# Designing a minibinder against a hemerythrin HHE cation-binding protein

The binder covers a mostly helical surface of the hemerythrin HHE cation-binding protein from an Oxalobacteraceae bacterium. Nonpolar side chains lie there among lysine and arginine, next to a loop containing glycine, serine and threonine. All structures and binding outcomes described here are computed predictions, not experimental measurements.

Target sequence: MDAAKKRRVSVRPIFAYMETDHKRCNTLFAQLVARIEVREWEPAEATLKCLSQALATHLAREEDVLFPAFEQATGSRTGPTHVMRLEHKYVRAIVSRLNNAVEQHDANDFFGHADILRIMLEQHHLKEETILYVMIDRILSGQQGEIIDAMDAVDAINALNIINSIE

Starting binder, 85 residues: QKKKKKKKKKEIEKEAKEELKRERGQYEKALESLSADELKFMIESAKDWLPGLEADGGGDNPNVIVVKVFFRFVIELAEEVLKKQ

Here is the predicted structure of the unmutated complex.
Amino acid sequence: MDAAKKRRVSVRPIFAYMETDHKRCNTLFAQLVARIEVREWEPAEATLKCLSQALATHLAREEDVLFPAFEQATGSRTGPTHVMRLEHKYVRAIVSRLNNAVEQHDANDFFGHADILRIMLEQHHLKEETILYVMIDRILSGQQGEIIDAMDAVDAINALNIINSIE
Amino acid sequence: QKKKKKKKKKEIEKEAKEELKRERGQYEKALESLSADELKFMIESAKDWLPGLEADGGGDNPNVIVVKVFFRFVIELAEEVLKKQ
């Protein structure tokens, strides 16, 4: 049974789905940092492209599917999802800074921005994994399958276009 | 109708609290894996989120009731775990 199927049958399937997304992004981020540490710029560019796609897809799953489902269920747009959407803007901005640093082969600039992103993602993911996703699995328990199917359908190309249009 | 709505709201709160009580051990174990700084950060985050949710109204919405019960439960449990550290 592959990981995606295991997540759909779990007691907290949305948490499991999104935790896997977070792990994928964290793995790519760690690989990117490692490649810059040894100044492997061309492999770092390829890894950054993969990271940008994974982050764009992850954020789009939340912004286009998960957060709207929560907002519709509660009638609220000014609670946790508002805060998470604002933090997504900051994540996108710092990823743009990383891309510039890699393009310029500027390792010191890269490490400065990477430290900021590491802390930002740790805090963002902590709130999601300890509070938000668990809460969403509780209140959307009749809709998890439909939500996961919709998140699977999120187009990575469309998500990447959203990131490229930050400017 | 007001009395029936109030009774239904209390029943939803009671059921949500009973579910969380049964799951308490699993939540406590997860929170015990966090550092004191992480616990403080999540407590402050949950406290910051509540006013926004309340500002939209919806006190009778069963989902809002469940979310509020969950936030209070998580805050209280995380504070207990933090105190032991």

The binder's first helix meets target Arg138, its second runs from target Leu126 to the loop around Thr78, and its third covers target Ile131, Met135 and Ile139. Each mutant is made from and compared with the baseline, meaning the best design so far.

## 1. N61H

N61H comes out behind the starting design in the prediction. In the binder's loop, histidine keeps the asparagine's hydrogen bond to the backbone of target Ala73 and adds packing against Thr74. However, binder Asp56 loses its bond to the backbone of target Thr78, and binder Asn63 stops packing against target Ala73, suggesting that the ring unsettles its neighbors.

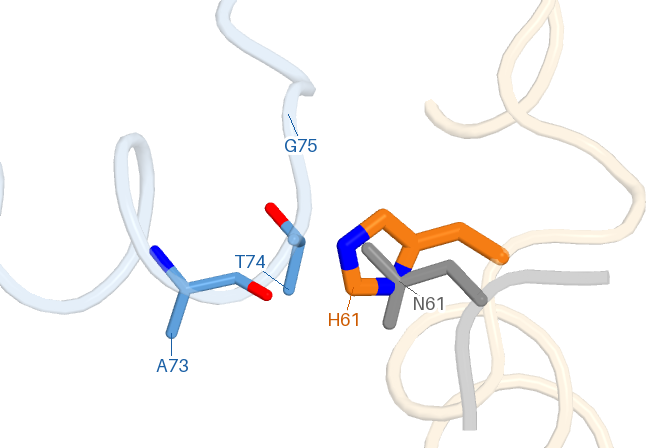
N61H beside target Ala73, Thr74 and Gly75, with the old side chain gray, the new one orange and target residues blue. The close-ups each come from a single predicted structure, whose polar contacts are dashed; the text follows the consensus of the predictions, so the two can differ.

## 2. E23W

With E23W, predicted affinity decreases. Glu23, on the binder's first helix, forms a salt bridge with target Arg138, whereas tryptophan rests against target Arg12 and Val134. The added packing apparently does not repay the lost charge pair.

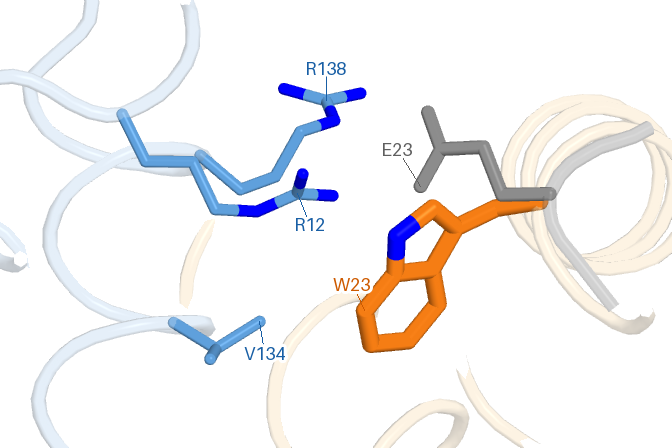
E23W with target Arg12, Val134 and Arg138.

## 3. M42L

M42L is predicted to boost binding and becomes the baseline. On the binder's second helix, methionine touches target Thr130 and Ile131; leucine keeps both and also reaches Leu126 and Lys127. Its branched, nonpolar tip probably fits this stretch of target helix more snugly. Binder Phe71 also gains contact with target Pro80.

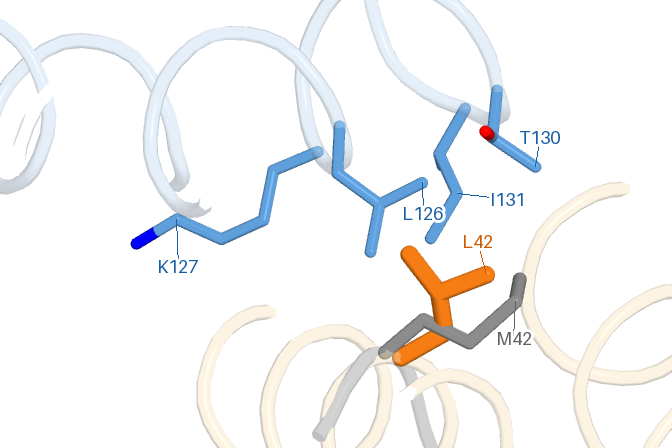
M42L with target Leu126, Lys127, Thr130 and Ile131.

## 4. L20A, Y27E, F70Y, F71S

The modelled interface deteriorates with L20A, Y27E, F70Y and F71S. Binder Ser71 gives up most of the phenylalanine's contact with target Pro80, Ile131 and Met135, and binder Ala20 only grazes target Arg138. Binder Glu27 trades target Val134 and Arg138 for a salt bridge with Arg12, while binder Tyr70 keeps the old packing. Lost nonpolar coverage is a plausible cause, though no substitution is isolated.

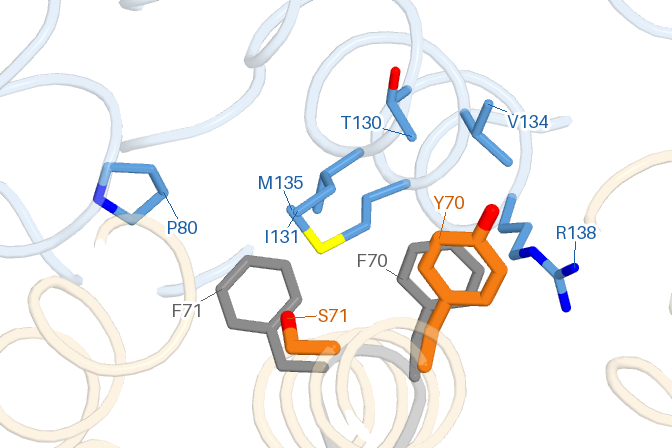
F70Y and F71S with target Pro80, Ile131, Val134, Met135 and Arg138.

## 5. A16S

A16S leaves predicted affinity about the same and is not kept. Alanine and serine alike scarcely reach target Arg138 from the binder's first helix, so the hydroxyl seems to have little to act on.

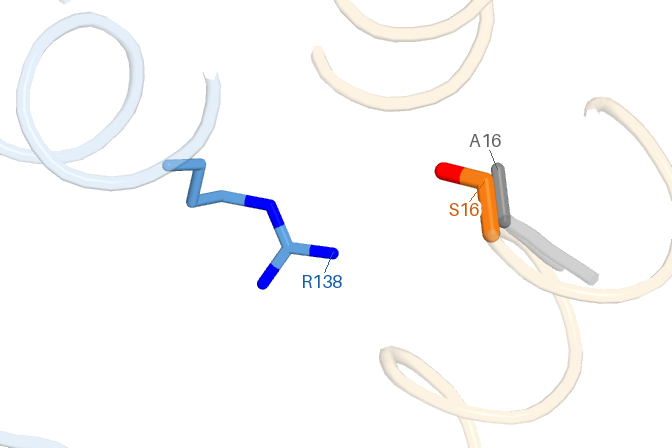
A16S near target Arg138.

## 6. V66I

V66I comes out level with the baseline in the prediction and is not adopted. Both side chains lean on target Ile139 from the binder's third helix, and the extra carbon finds no new partner.

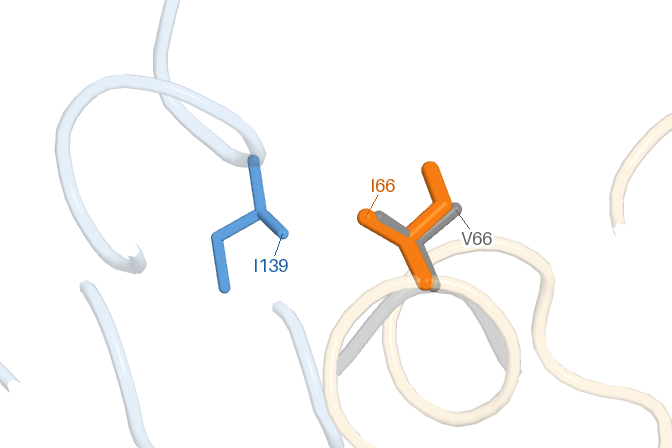
V66I beside target Ile139.

## 7. E38V

E38V is strongly disfavored by the calculation. This second-helix position still touches target Leu126, but binder Leu42 loses target Ile131, and binder Tyr27 and Phe70 lose their hydrogen bond and packing, respectively, with target Arg138. The local contact does not explain the drop. Valine branches next to the backbone and suits helices less well than glutamate, which may alter how this one sits.

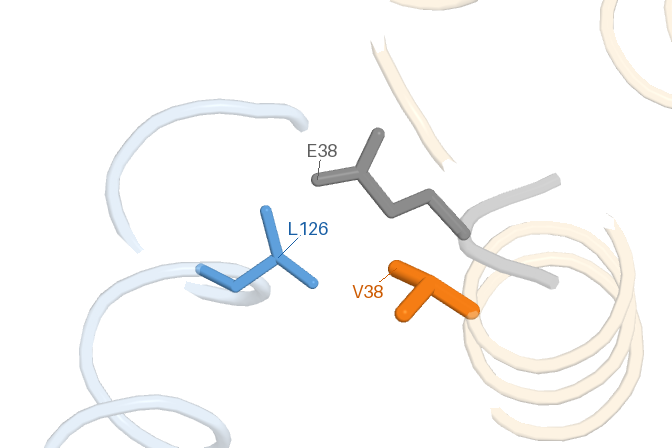
E38V beside target Leu126.

## 8. E19Y, A55N, V66M, F70Y

Together, E19Y, A55N, V66M and F70Y sharply decrease predicted affinity. Binder Tyr19 replaces a salt bridge to target Arg138 with packing, and that arginine also loses its bonds to binder Glu23 and Tyr27. Binder Met66 lets go of target Ile139, while binder Asn55 has no lasting partner. A new hydrogen bond from binder Tyr70 to the backbone of target Ile131 apparently cannot offset these losses.

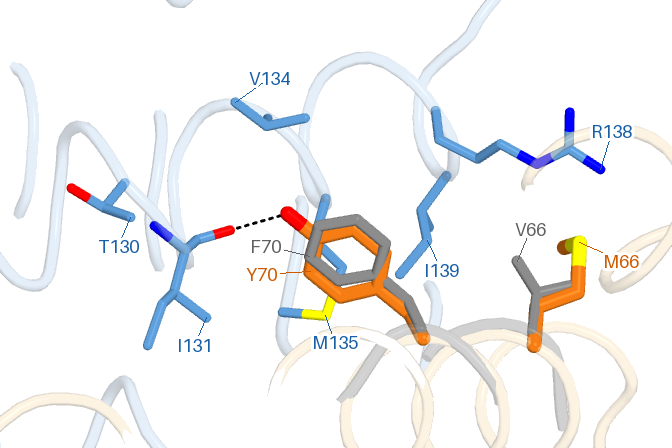
F70Y and V66M with target Ile131, Val134, Met135, Arg138 and Ile139.

## 9. Q26Y, L53T, N63Q, F70L

The mutant with Q26Y, L53T, N63Q and F70L falls far behind in the prediction. Binder Leu70 retains only target Met135, where the aromatic ring also covers Ile131, Val134 and Arg138. Binder Thr53 withdraws from the target's Phe70 and Pro80, and binder Gln63 lacks the hydrogen bond to target Ala73. Although binder Tyr26 gains target Arg12, thinner contact elsewhere probably outweighs it.

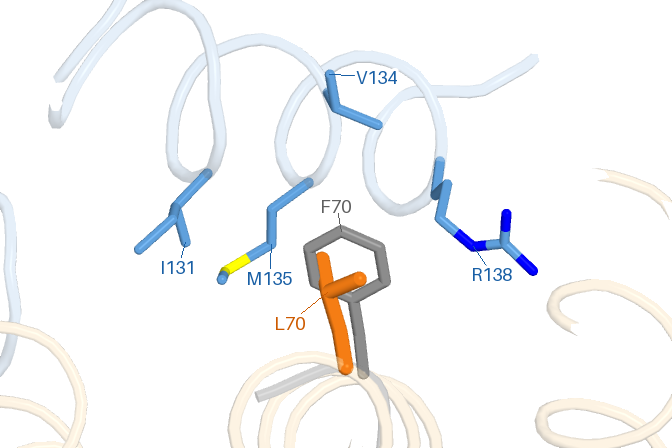
F70L with target Ile131, Val134, Met135 and Arg138.

## 10. W49F, L53F, V69A, F70Y

Combining W49F, L53F, V69A and F70Y is predicted to diminish binding. The smaller ring at binder position 49 loses target Lys127, as does binder Leu42. Binder Phe53 adds target Thr74 and Ser76, binder Tyr70 trades packing against target Arg138 for a bond to the Thr130 backbone, and binder Ala69 stays off the interface. Uncovering the long hydrocarbon stem of target Lys127 may be part of the cost.

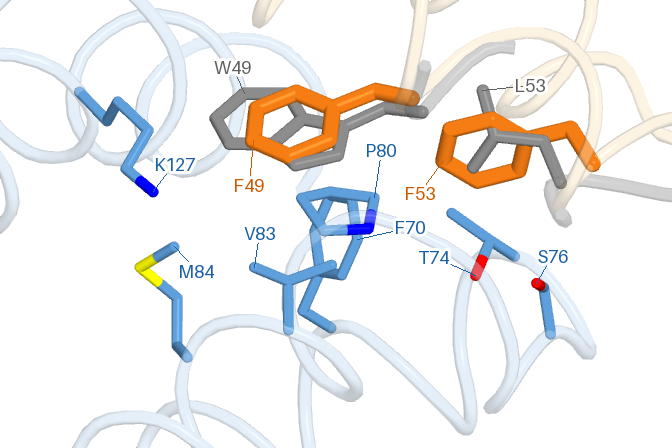
W49F and L53F with target Phe70, Thr74, Ser76, Pro80, Val83 and Lys127.

## 11. Q26E, W49R, G52R, F71L

With Q26E, W49R, G52R and F71L, the modelled interface deteriorates severely. The binder cannot be placed reliably, so its new contacts are unknown. In the baseline, binder Trp49 and Phe71 both cover target Pro80 and Ile131, and the backbone of binder Gly52 bonds to target Ser76 and Thr78. Bulky, charged arginines would plausibly suit neither the nonpolar patch nor that close approach.

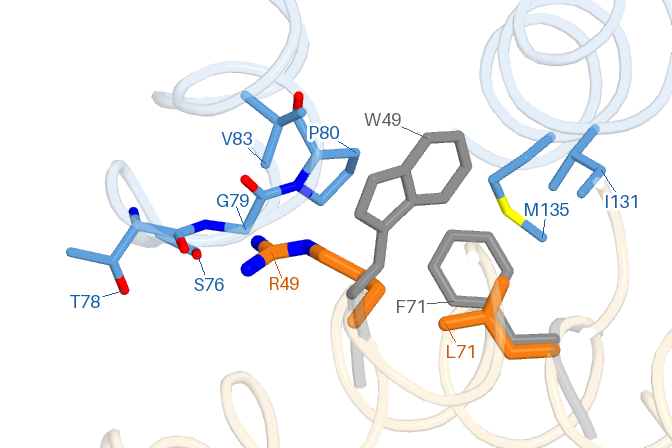
W49R and F71L laid onto the baseline pose, near target Thr78, Pro80, Val83, Ile131 and Met135.

## 12. E23D, L42R, S45R, E54L

The set E23D, L42R, S45R and E54L is heavily disfavored by the calculation, and no dependable binding geometry emerges. Binder Leu42 and Ser45 both lie against target Lys127 in the baseline, so arginines here might crowd and repel it. Shortening binder Glu23 could also strain the salt bridge to target Arg138.

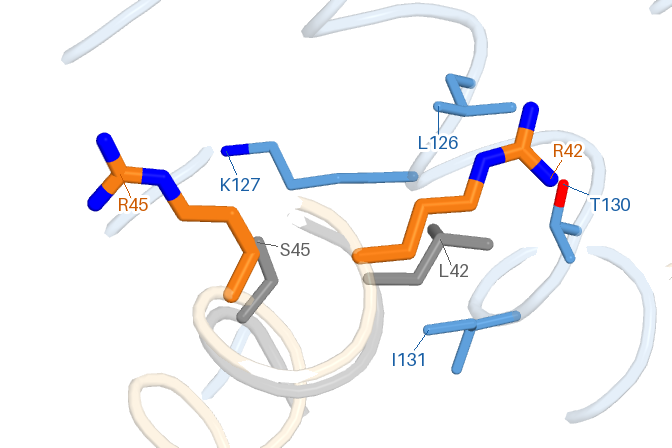
L42R and S45R laid onto the baseline pose, near target Leu126, Lys127, Thr130 and Ile131.

## 13. F41E, A55G, N61Q, V66F

F41E, A55G, N61Q and V66F together decrease predicted affinity. Binder Glu41 gains a salt bridge with target Lys127 but loses Gln123, and binder Gln61 gives up the backbone bonds to target Ala73 and Thr74. Binder Phe66 reaches target Arg138, which loses interactions with binder Leu20, Glu23 and Tyr27. The ring may displace the arginine from better partners.

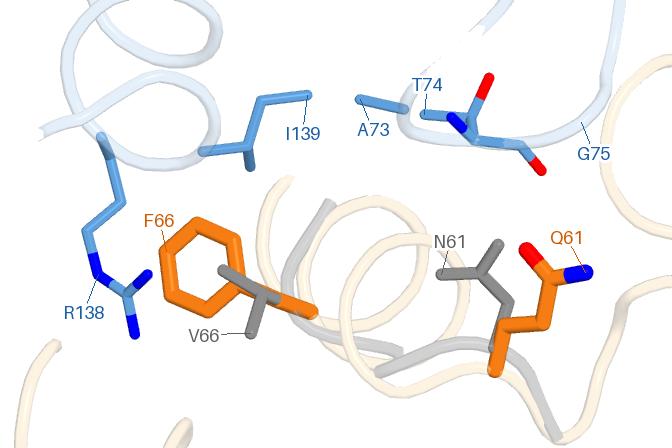
N61Q and V66F with target Ala73, Thr74, Gly75, Arg138 and Ile139.

## 14. Y27F, L53W, G58N, D60L

Y27F, L53W, G58N and D60L make little net difference to predicted binding, so the baseline stands. Binder Trp53 adds packing against target Thr74 and Gly79. Binder Asn58 bonds to the target Thr74 backbone as binder Asn61 releases it, and binder Phe27 lacks the hydroxyl that bonds to target Arg138. Gains and losses may simply cancel.

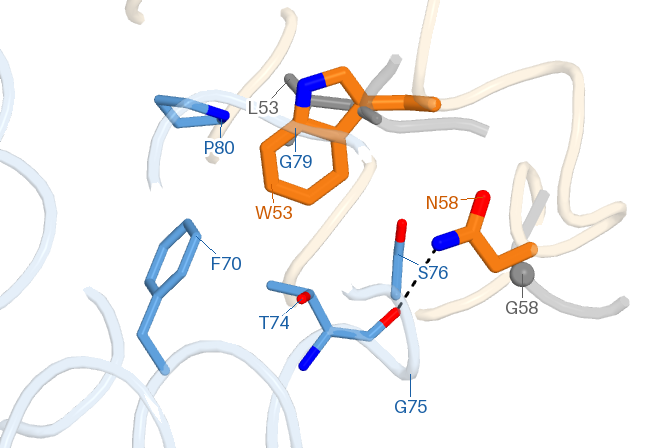
L53W and G58N with target Phe70, Thr74, Gly79 and Pro80.

## 15. L42V, W49F, N61R, V67S

L42V, W49F, N61R and V67S are predicted to diminish binding greatly. The binder shifts, leaving its Val42, Arg61 and Ser67 without stable contacts and its Phe49 touching only target Lys127. Shrinking nonpolar side chains on both the second and third helices probably removes the support for the original placement.

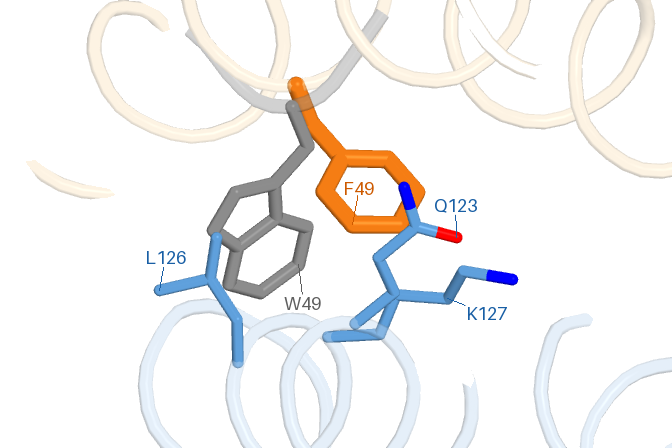
W49F with the baseline binder laid onto the new pose, near target Gln123, Leu126 and Lys127.

## 16. Y27F, F41I, W49F, V67E

Carrying Y27F, F41I, W49F and V67E, this mutant comes out far behind in the prediction. Its position on the target is too uncertain to assign contacts. Binder Val67 normally sits against target Met135 and Ile139, where burying a glutamate would likely be costly, though the other substitutions may contribute.

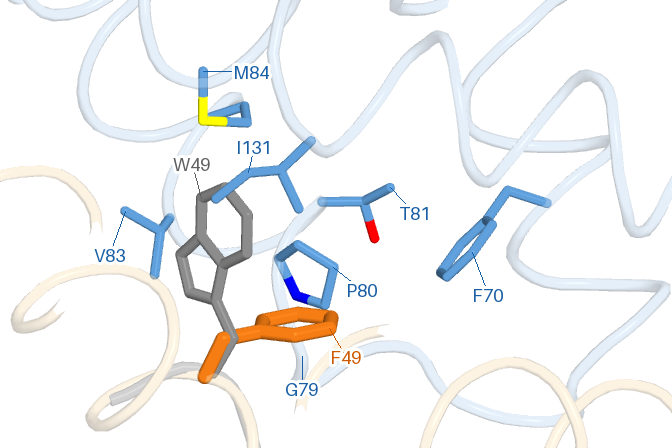
W49F laid onto the baseline pose, near target Pro80, Val83, Met84 and Ile131.

## 17. L42E

L42E alone decreases predicted affinity steeply. Glutamate still touches target Leu126, Thr130 and Ile131, and even hydrogen-bonds to Thr130, but it loses Lys127. The likely penalty is stripping water from a charged group against a largely nonpolar surface.

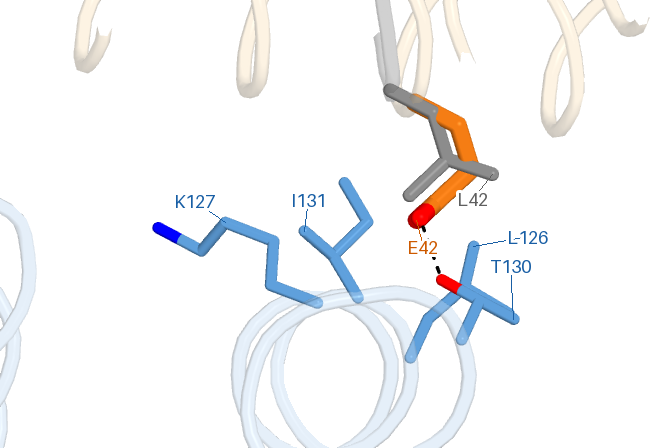
L42E with target Leu126, Lys127, Thr130 and Ile131.

## 18. A30K, E38Q, F41I, S45A

With A30K, E38Q, F41I and S45A, the modelled interface improves, and this mutant becomes the baseline. Binder Ile41 keeps target Gln123 and Lys127 and adds Leu126. Binder Gln38 and Ala45 retain target Leu126 and Lys127, respectively, while binder Lys30 only brushes target Thr130. Closer nonpolar packing and alanine's preference for helices may both help, but the gain cannot be assigned to one substitution.

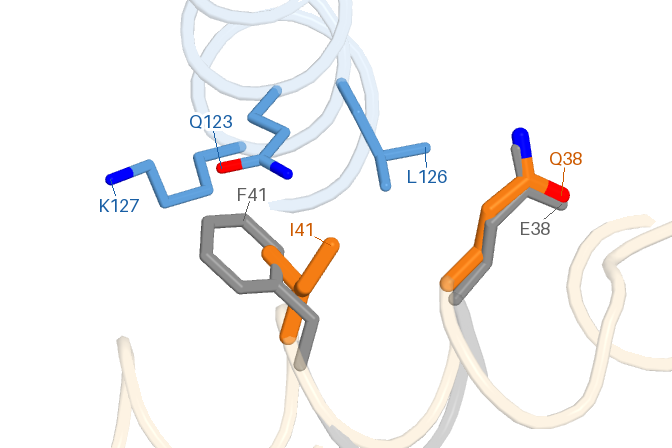
F41I and E38Q with target Gln123, Leu126 and Lys127.

## The best design and what the predictions favor

The best design carries A30K, E38Q, F41I, M42L and S45A. It comes out far ahead of the start in the prediction, with a confidently modelled interface.

Final sequence: QKKKKKKKKKEIEKEAKEELKRERGQYEKKLESLSADQLKILIEAAKDWLPGLEADGGGDNPNVIVVKVFFRFVIELAEEVLKKQ

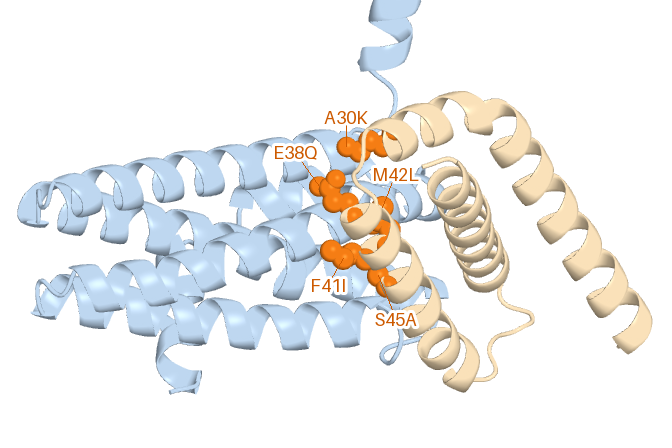
The final complex, with the target pale blue, the binder pale orange and side chains that differ from the start as orange spheres.

The predictions favor a nonpolar center. The clearest evidence is at binder position 42, where leucine against target Leu126, Lys127, Thr130 and Ile131 does better than methionine and far better than glutamate. Binder Ile41 and Ala45 are favored as part of a group, and position 38 appears to suit a long polar side chain rather than valine. Binder Trp49, Phe70 and Phe71 supply aromatic cover across target Pro80, Ile131 and Met135, with binder Val67 extending it to target Ile139. Their importance is inferred from contacts and combined substitutions only.

At the edges, the calculation favors keeping binder Glu19 and Glu23 paired with target Arg138, binder Asn61 and Asn63 bonded to the target backbone around Ala73, and binder Gly52 close to target Thr78. It disfavors mutants that put charge into the center, shrink several nonpolar anchors at once or break the salt bridges to target Arg138, even when they add contacts elsewhere.